The target, a bacterial protein containing a phosphomevalonate dehydratase small subunit-like domain: MVLHGRKVIGGIAAGEALVSKMPLMGWGNVDAQHGYTVERNHPLYEVPYKGKVLVFTEPRGSGGFVGYGASRNFGTQPAAFLYRKGNNITIFAAMVMNVPTVTDFDQDPTEVIETGDYVVVNGDLGLVEVTKRALSGV

The starting binder, a nanobody numbered sequentially along its chain: QVKLEESGGGLVQAGGSLRLSCAASGRTSSIDNMGWFRQTPGKERELVAAIDRDGSEIHYADSVKGRFTISRDNAKSTVYLQMNSLKPEDTAVYYCAAVLDDDISGYWGPGTQVTVSS

Co-folded model of the target and the binder:
Amino acid sequence: MVLHGRKVIGGIAAGEALVSKMPLMGWGNVDAQHGYTVERNHPLYEVPYKGKVLVFTEPRGSGGFVGYGASRNFGTQPAAFLYRKGNNITIFAAMVMNVPTVTDFDQDPTEVIETGDYVVVNGDLGLVEVTKRALSGV
Amino acid sequence: QVKLEESGGGLVQAGGSLRLSCAASGRTSSIDNMGWFRQTPGKERELVAAIDRDGSEIHYADSVKGRFTISRDNAKSTVYLQMNSLKPEDTAVYYCAAVLDDDISGYWGPGTQVTVSS
Repeated sequence: MVLHGRKVIGGIAAGEALVSKMPLMGWGNVDAQHGYTVERNHPLYEVPYKGKVLVFTEPRGSGGFVGYGASRNFGTQPAAFLYRKGNNITIFAAMVMNVPTVTDFDQDPTEVIETGDYVVVNGDLGLVEVTKRALSGV
Repeated sequence: QVKLEESGGGLVQAGGSLRLSCAASGRTSSIDNMGWFRQTPGKERELVAAIDRDGSEIHYADSVKGRFTISRDNAKSTVYLQMNSLKPEDTAVYYCAAVLDDDISGYWGPGTQVTVSS
């Protein structure tokens, strides 16, 4: 299936989806060396995001660029960012991460994409192709 | 909505210093986070330094810590990068970047060349 959104950062990336309906805060709550959140109430607590296509709804409250910048410095950044709705915090985080990023989708990406789906992001066109993971064993 | 314009680049010998400035125009009262990025030919653009609106959160790339200082003057809508102890590997095009607190777009300057000769 194909989702349409708005380009934030161009380029092409692909990987397994890592989906959360809860925003990932970049400020102080990121272990950048290992590439995961340390926010204990977050569903992705200590789940590595390196090389994944991260899929979020929208940011909540303030998030800082410091955590995202440090993750980029360690090479633990995701392959791409997908947001349902962008704001200034997520846009700057995408600029800092410098990975293909698409937001403001015509469909909620967190409702359509599931963790483990294979996702191809064309950031230049704002297009996202989703291949549903095989259902064997789930 | 916001236009960013860098200045202060140029040619400098290793061990020297440069100060980059980035003046913003347009909807400058809405500017939030700002930063400096750099790019060498054939490589990805990388973050050099970033600063929040109040200057309370500052981040530096490991390669520049202790040598570069980011600061901002909100009254002039300007961000600065003081670059000391410059090395040949600091040679790059340096880009200013900003986001607004009421807009979902990122803004970039056209870039300024910094060349550090040995």

The site centers on a hydrophobic patch of the target, formed by loop residue F65 and helical residues V66, I91, F92, M95 and V96. Polar target residues, including R6, R72, N73, N88 and N98, surround it. The nanobody covers this surface with its three CDR loops and part of its framework. Every structure and effect described here is a prediction, and none rests on a binding experiment. Each step makes replacements in the binder and is compared with the baseline, the best design up to that point.

The first step, D101E/I104N in CDR3, raises predicted affinity, and both replacements enter the baseline. Position 101 only grazes target N88 with either acid. At 104, asparagine keeps the backbone hydrogen bond to target R6 but gives up the isoleucine's packing on R6 and G86. A polar side chain may suit this polar rim, although the contacts show no gain that would explain the result.

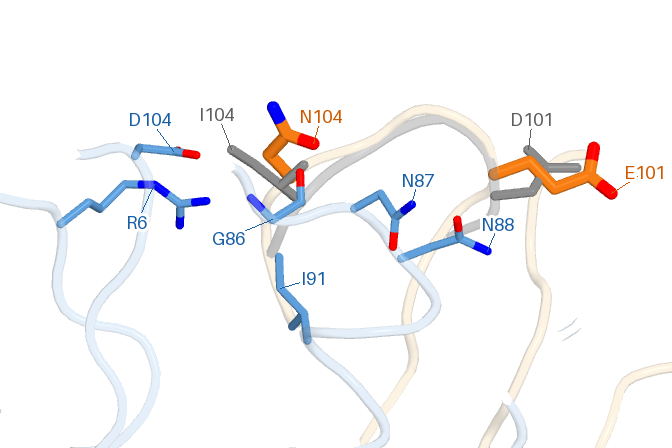
D101E/I104N near target R6, G86, N88 and D104, with old side chains in gray, new ones in orange and target residues in blue. Each close-up shows one of several predicted models, with close polar atoms joined by dashes; some don't hold up in repeat predictions, and the text doesn't count them.

With E101G/D102E, also in CDR3, predicted affinity falls sharply. Position 101 still brushes target N88, while 102 loses its faint contact with that residue, and binder N104 gains a hydrogen bond to the backbone of target G86. Such small shifts hardly account for the loss. Glycine may loosen the loop, and the pair also removes a negative charge.

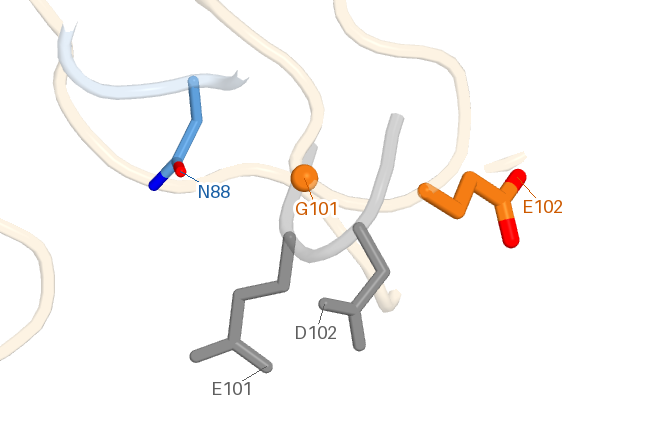
E101G/D102E beside target N88.

D52N/V99S is strongly disfavored by the calculation, which no longer places the nanobody with confidence. In the baseline, D52 of CDR2 lies against target F65, and V99 of CDR3 against target N88, I91 and F92. Serine is smaller and more polar than valine, so lost hydrophobic packing is a plausible cause, though neutralizing position 52 may also contribute.

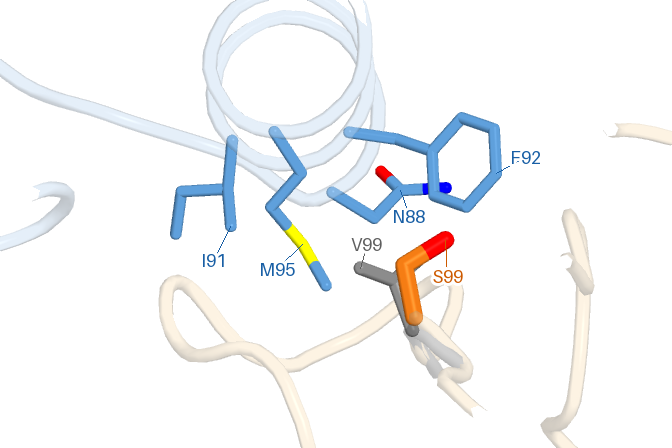
V99S laid onto the baseline pose, with target N88, I91, F92 and M95.

The CDR3 pair A97S/E101N is predicted to be highly deleterious and yields no reliable pose. Binder A97 has only marginal contact with target M95, as does E101 with N88, so direct contacts explain little. A hydroxyl at the base of the loop may be poorly accommodated, or the charge at 101 may matter.

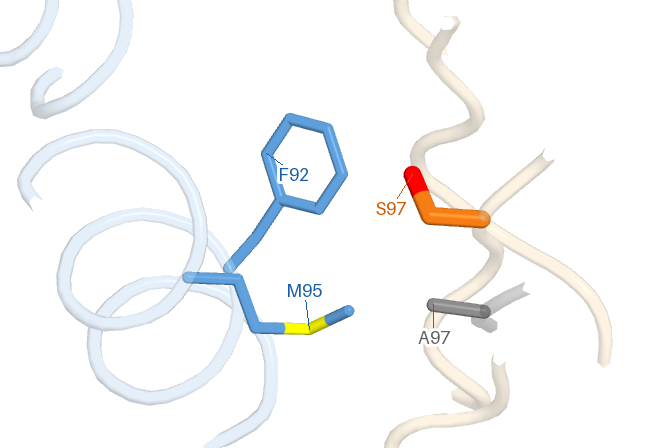
A97S near target F92 and M95.

A variant carrying N33M/G35I in CDR1 is predicted to bind far more weakly. Binder N33 rests on both target F65 and F92, whereas methionine reaches only F92. Isoleucine at 35 packs against F92, which glycine scarcely touches. Added hydrophobic bulk thus brings no net benefit here, perhaps because it crowds a surface that already fits closely.

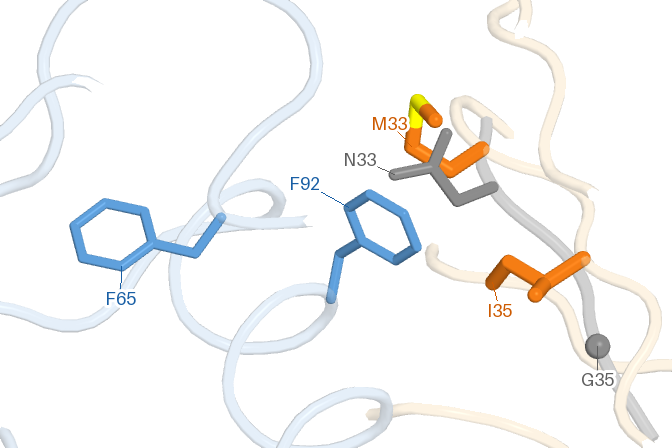
N33M/G35I facing target F65 and F92.

H59M/Y107F is predicted to bind more tightly and becomes the baseline. In CDR2, H59 contacts target F65, G69 and A70, and methionine keeps these contacts while adding V66. A flexible, nonpolar side chain plausibly suits this shallow hydrophobic surface better than an imidazole ring. Position 107 in CDR3 merely skims target M95 with either aromatic residue. The contacts point to M59, but its effect is not tested separately.

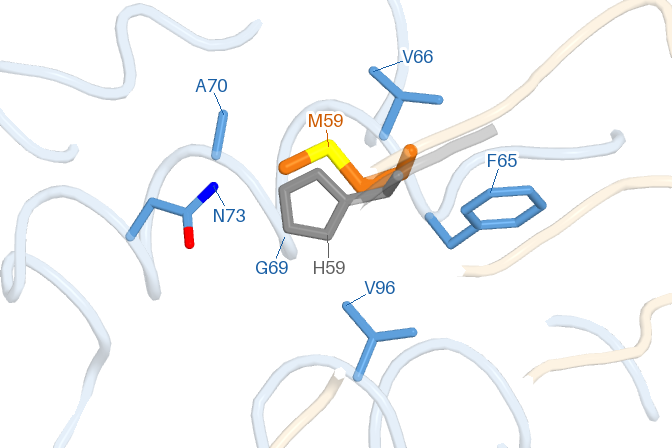
H59M with target F65, V66, G69, A70 and N73.

The calculation favors E57D/S105H, and both replacements are carried forward. In the baseline, E57 of CDR2 makes only glancing contact with target W27, G64, F65 and V66, whereas the shorter aspartate settles against V66. In CDR3, S105 brushes target R6 and I91, and histidine packs on R6, where a ring can lie along the arginine side chain. Either firmer contact could underlie the gain.

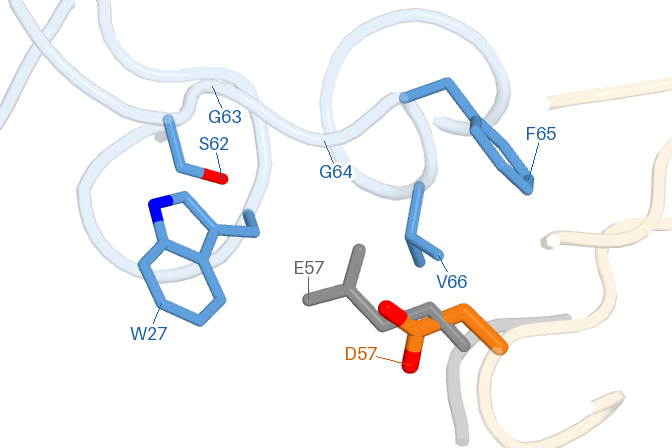
E57D among target W27, G64, F65 and V66.

Predicted affinity drops steeply with L100G/D103S in CDR3. Position 100 remains at the fringe of target N88, and serine at 103 preserves the backbone-to-backbone hydrogen bond with that residue. The visible change is at the neighboring binder N104, which by now has a side-chain hydrogen bond to target R6 and packs on G86, and which loses both. This suggests that L100, D103 or both help hold the loop in its binding shape.

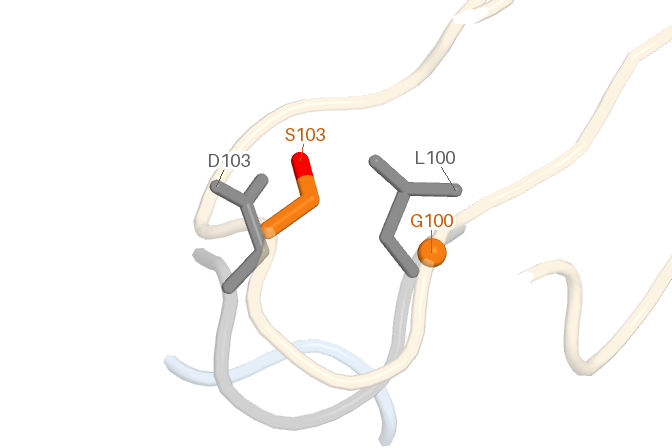
L100G/D103S, with no target residue close enough to be drawn.

A50V/A97F is far inferior by the score, and the position of the nanobody becomes uncertain. The methyl group of A50 in CDR2 fits against target F65 and F92, while A97 lies at the edge of M95. Both replacements are hydrophobic like the patch, but both are larger, and there may be no room for them.

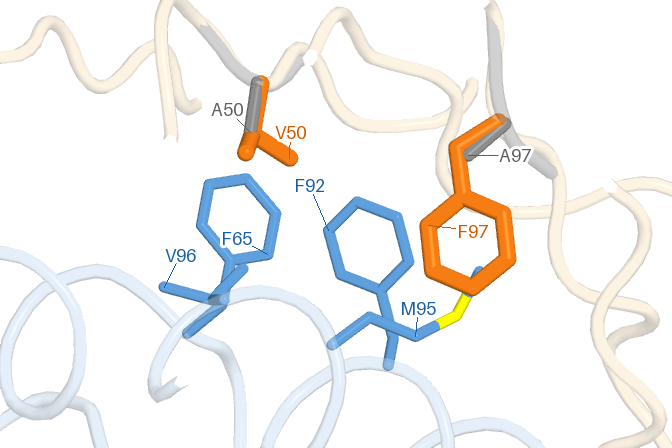
A50V/A97F laid onto the baseline pose, with target F65, F92, M95 and V96.

For D57T/L100M, the predicted effect is strongly deleterious, and no dependable complex emerges. Threonine puts a neutral, branched side chain where D57 of CDR2 meets target V66. Methionine replaces a CDR3 leucine that hardly reaches target N88 but may support the loop. The baseline contacts do not reveal which change is responsible.

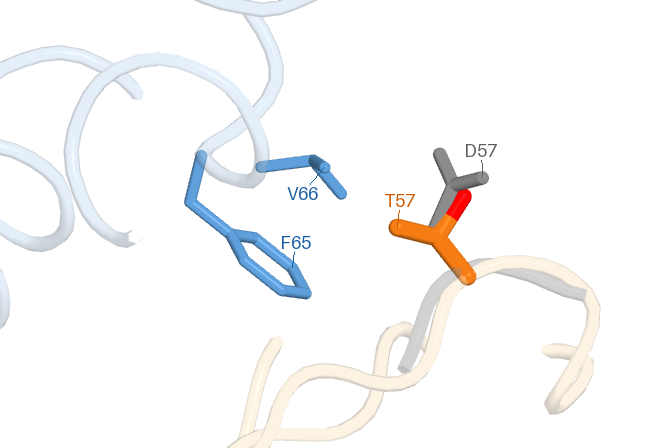
D57T laid onto the baseline pose, beside target F65 and V66.

D32I/A98P brings a large fall in predicted affinity and leaves the binding mode unresolved. D32 of CDR1 forms a hydrogen bond with target N88, which an isoleucine side chain cannot make. A98 has little contact with target M95, but proline removes a backbone NH and could distort the start of CDR3.

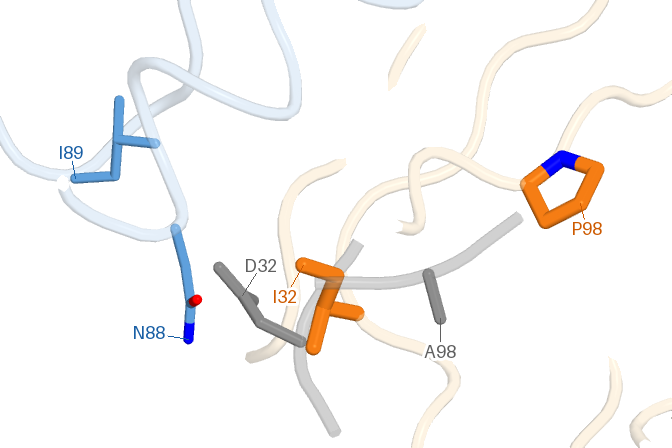
D32I/A98P near target N88 and I89.

The calculation heavily disfavors D32R/M34Y in CDR1 and finds no trustworthy pose. Arginine replaces the short acidic partner of target N88 with a long side chain of opposite charge. Binder M34 scarcely touches target F92. This position usually points into the nanobody core, where tyrosine may be too bulky.

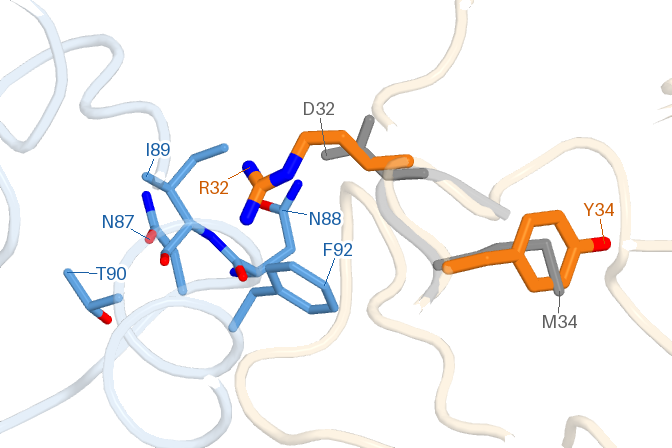
D32R/M34Y laid onto the baseline pose, with target N87, N88, I89 and F92.

With E101S/G106F in CDR3, the design is predicted to bind much more weakly. Position 101 stays marginal to target N88. Phenylalanine at 106 packs on target V8, I91 and M95, whereas glycine only brushes the last two. Elsewhere, however, framework residue E44 loses its salt bridge to target R72. The ring may shift the whole nanobody, although this variant also lacks the acid at 101.

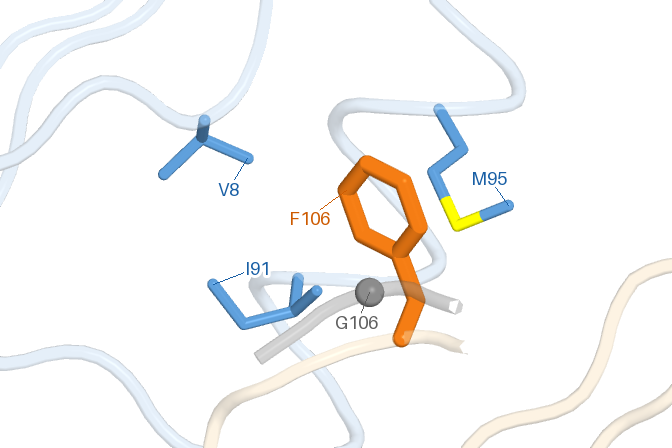
G106F against target V8, I91 and M95.

D32G/A50I ranks far below the baseline by the score, with no well-defined pose. Glycine removes the CDR1 side chain that bonds to target N88, and isoleucine adds branched bulk where A50 meets target F65 and F92. The result fits the tight space inferred from A50V, but the two replacements cannot be separated.

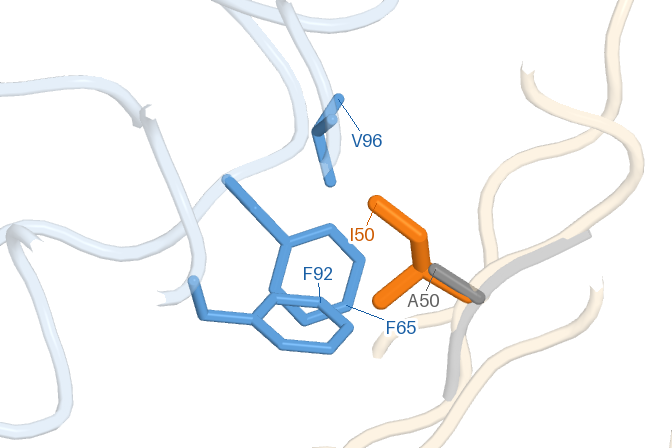
A50I laid onto the baseline pose, with target F65, F92 and V96.

Predicted affinity falls greatly with D32Q/N104E. Glutamine in CDR1 touches target N88 without the aspartate's hydrogen bond. In CDR3, N104 hydrogen-bonds to both target R6 and target D104 and packs on G86 and N87. Glutamate keeps the backbone bond to R6 and the G86 contact and forms a salt bridge with R6, but it brings a like charge close to target D104. Binder D103 also loses its backbone bond to N88, while D57 gains contact with target W27. Repulsion and the lost hydrogen bonds probably outweigh these gains.

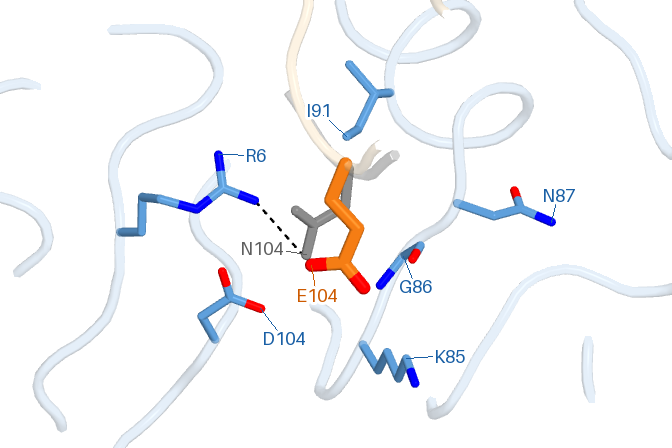
N104E with target R6, G86, N87 and D104.

The best design overall carries E57D/H59M/D101E/I104N/S105H/Y107F. It is predicted to bind far more tightly than the starting nanobody, and its modelled interface is confident.

Its sequence is: QVKLEESGGGLVQAGGSLRLSCAASGRTSSIDNMGWFRQTPGKERELVAAIDRDGSDIMYADSVKGRFTISRDNAKSTVYLQMNSLKPEDTAVYYCAAVLEDDNHGFWGPGTQVTVSS

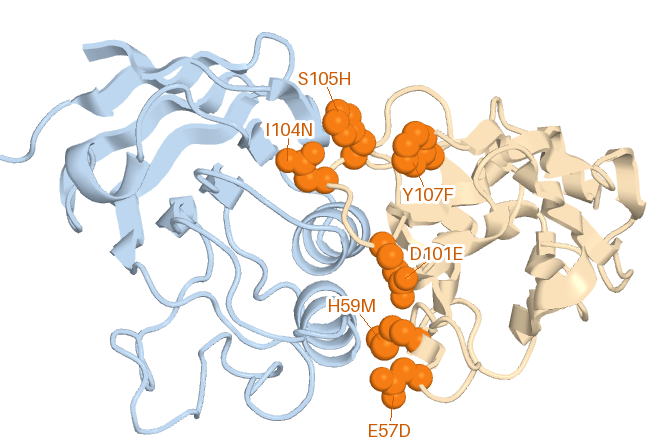
The final complex, with the target in pale blue, the binder in pale orange and side chains that differ from the start as orange spheres.

For this target, the predictions favor close coverage of the hydrophobic patch without excess bulk, although all replacements come in pairs and single-site preferences remain inferences. Target F65 and F92 are met by compact binder residues, N33 and A50, with D52 on F65 and V99 on I91 and F92. Flexible, nonpolar M59 covers target F65, V66, G69 and A70, and short D57 adjoins V66. Framework F37, L47 and W108 supply nonpolar cover for target M95 and V96.

At the rim, the predictions favor matched polar partners. Binder D32 and the backbone of D103 hold target N88, neutral N104 bridges target R6 and D104, and the H105 ring rests on R6. In the framework, E44 pairs with target R72, the R45 backbone bonds to N98, and Y60 and D62 engage N73. The calculation argues against larger side chains at binder positions 33 to 35, 50, 97 and 106, against losing the acids at 32 and 101, and against a negative charge next to target D104. It also disfavors the variants that put glycine or proline into CDR3, even at positions that make little contact with the target.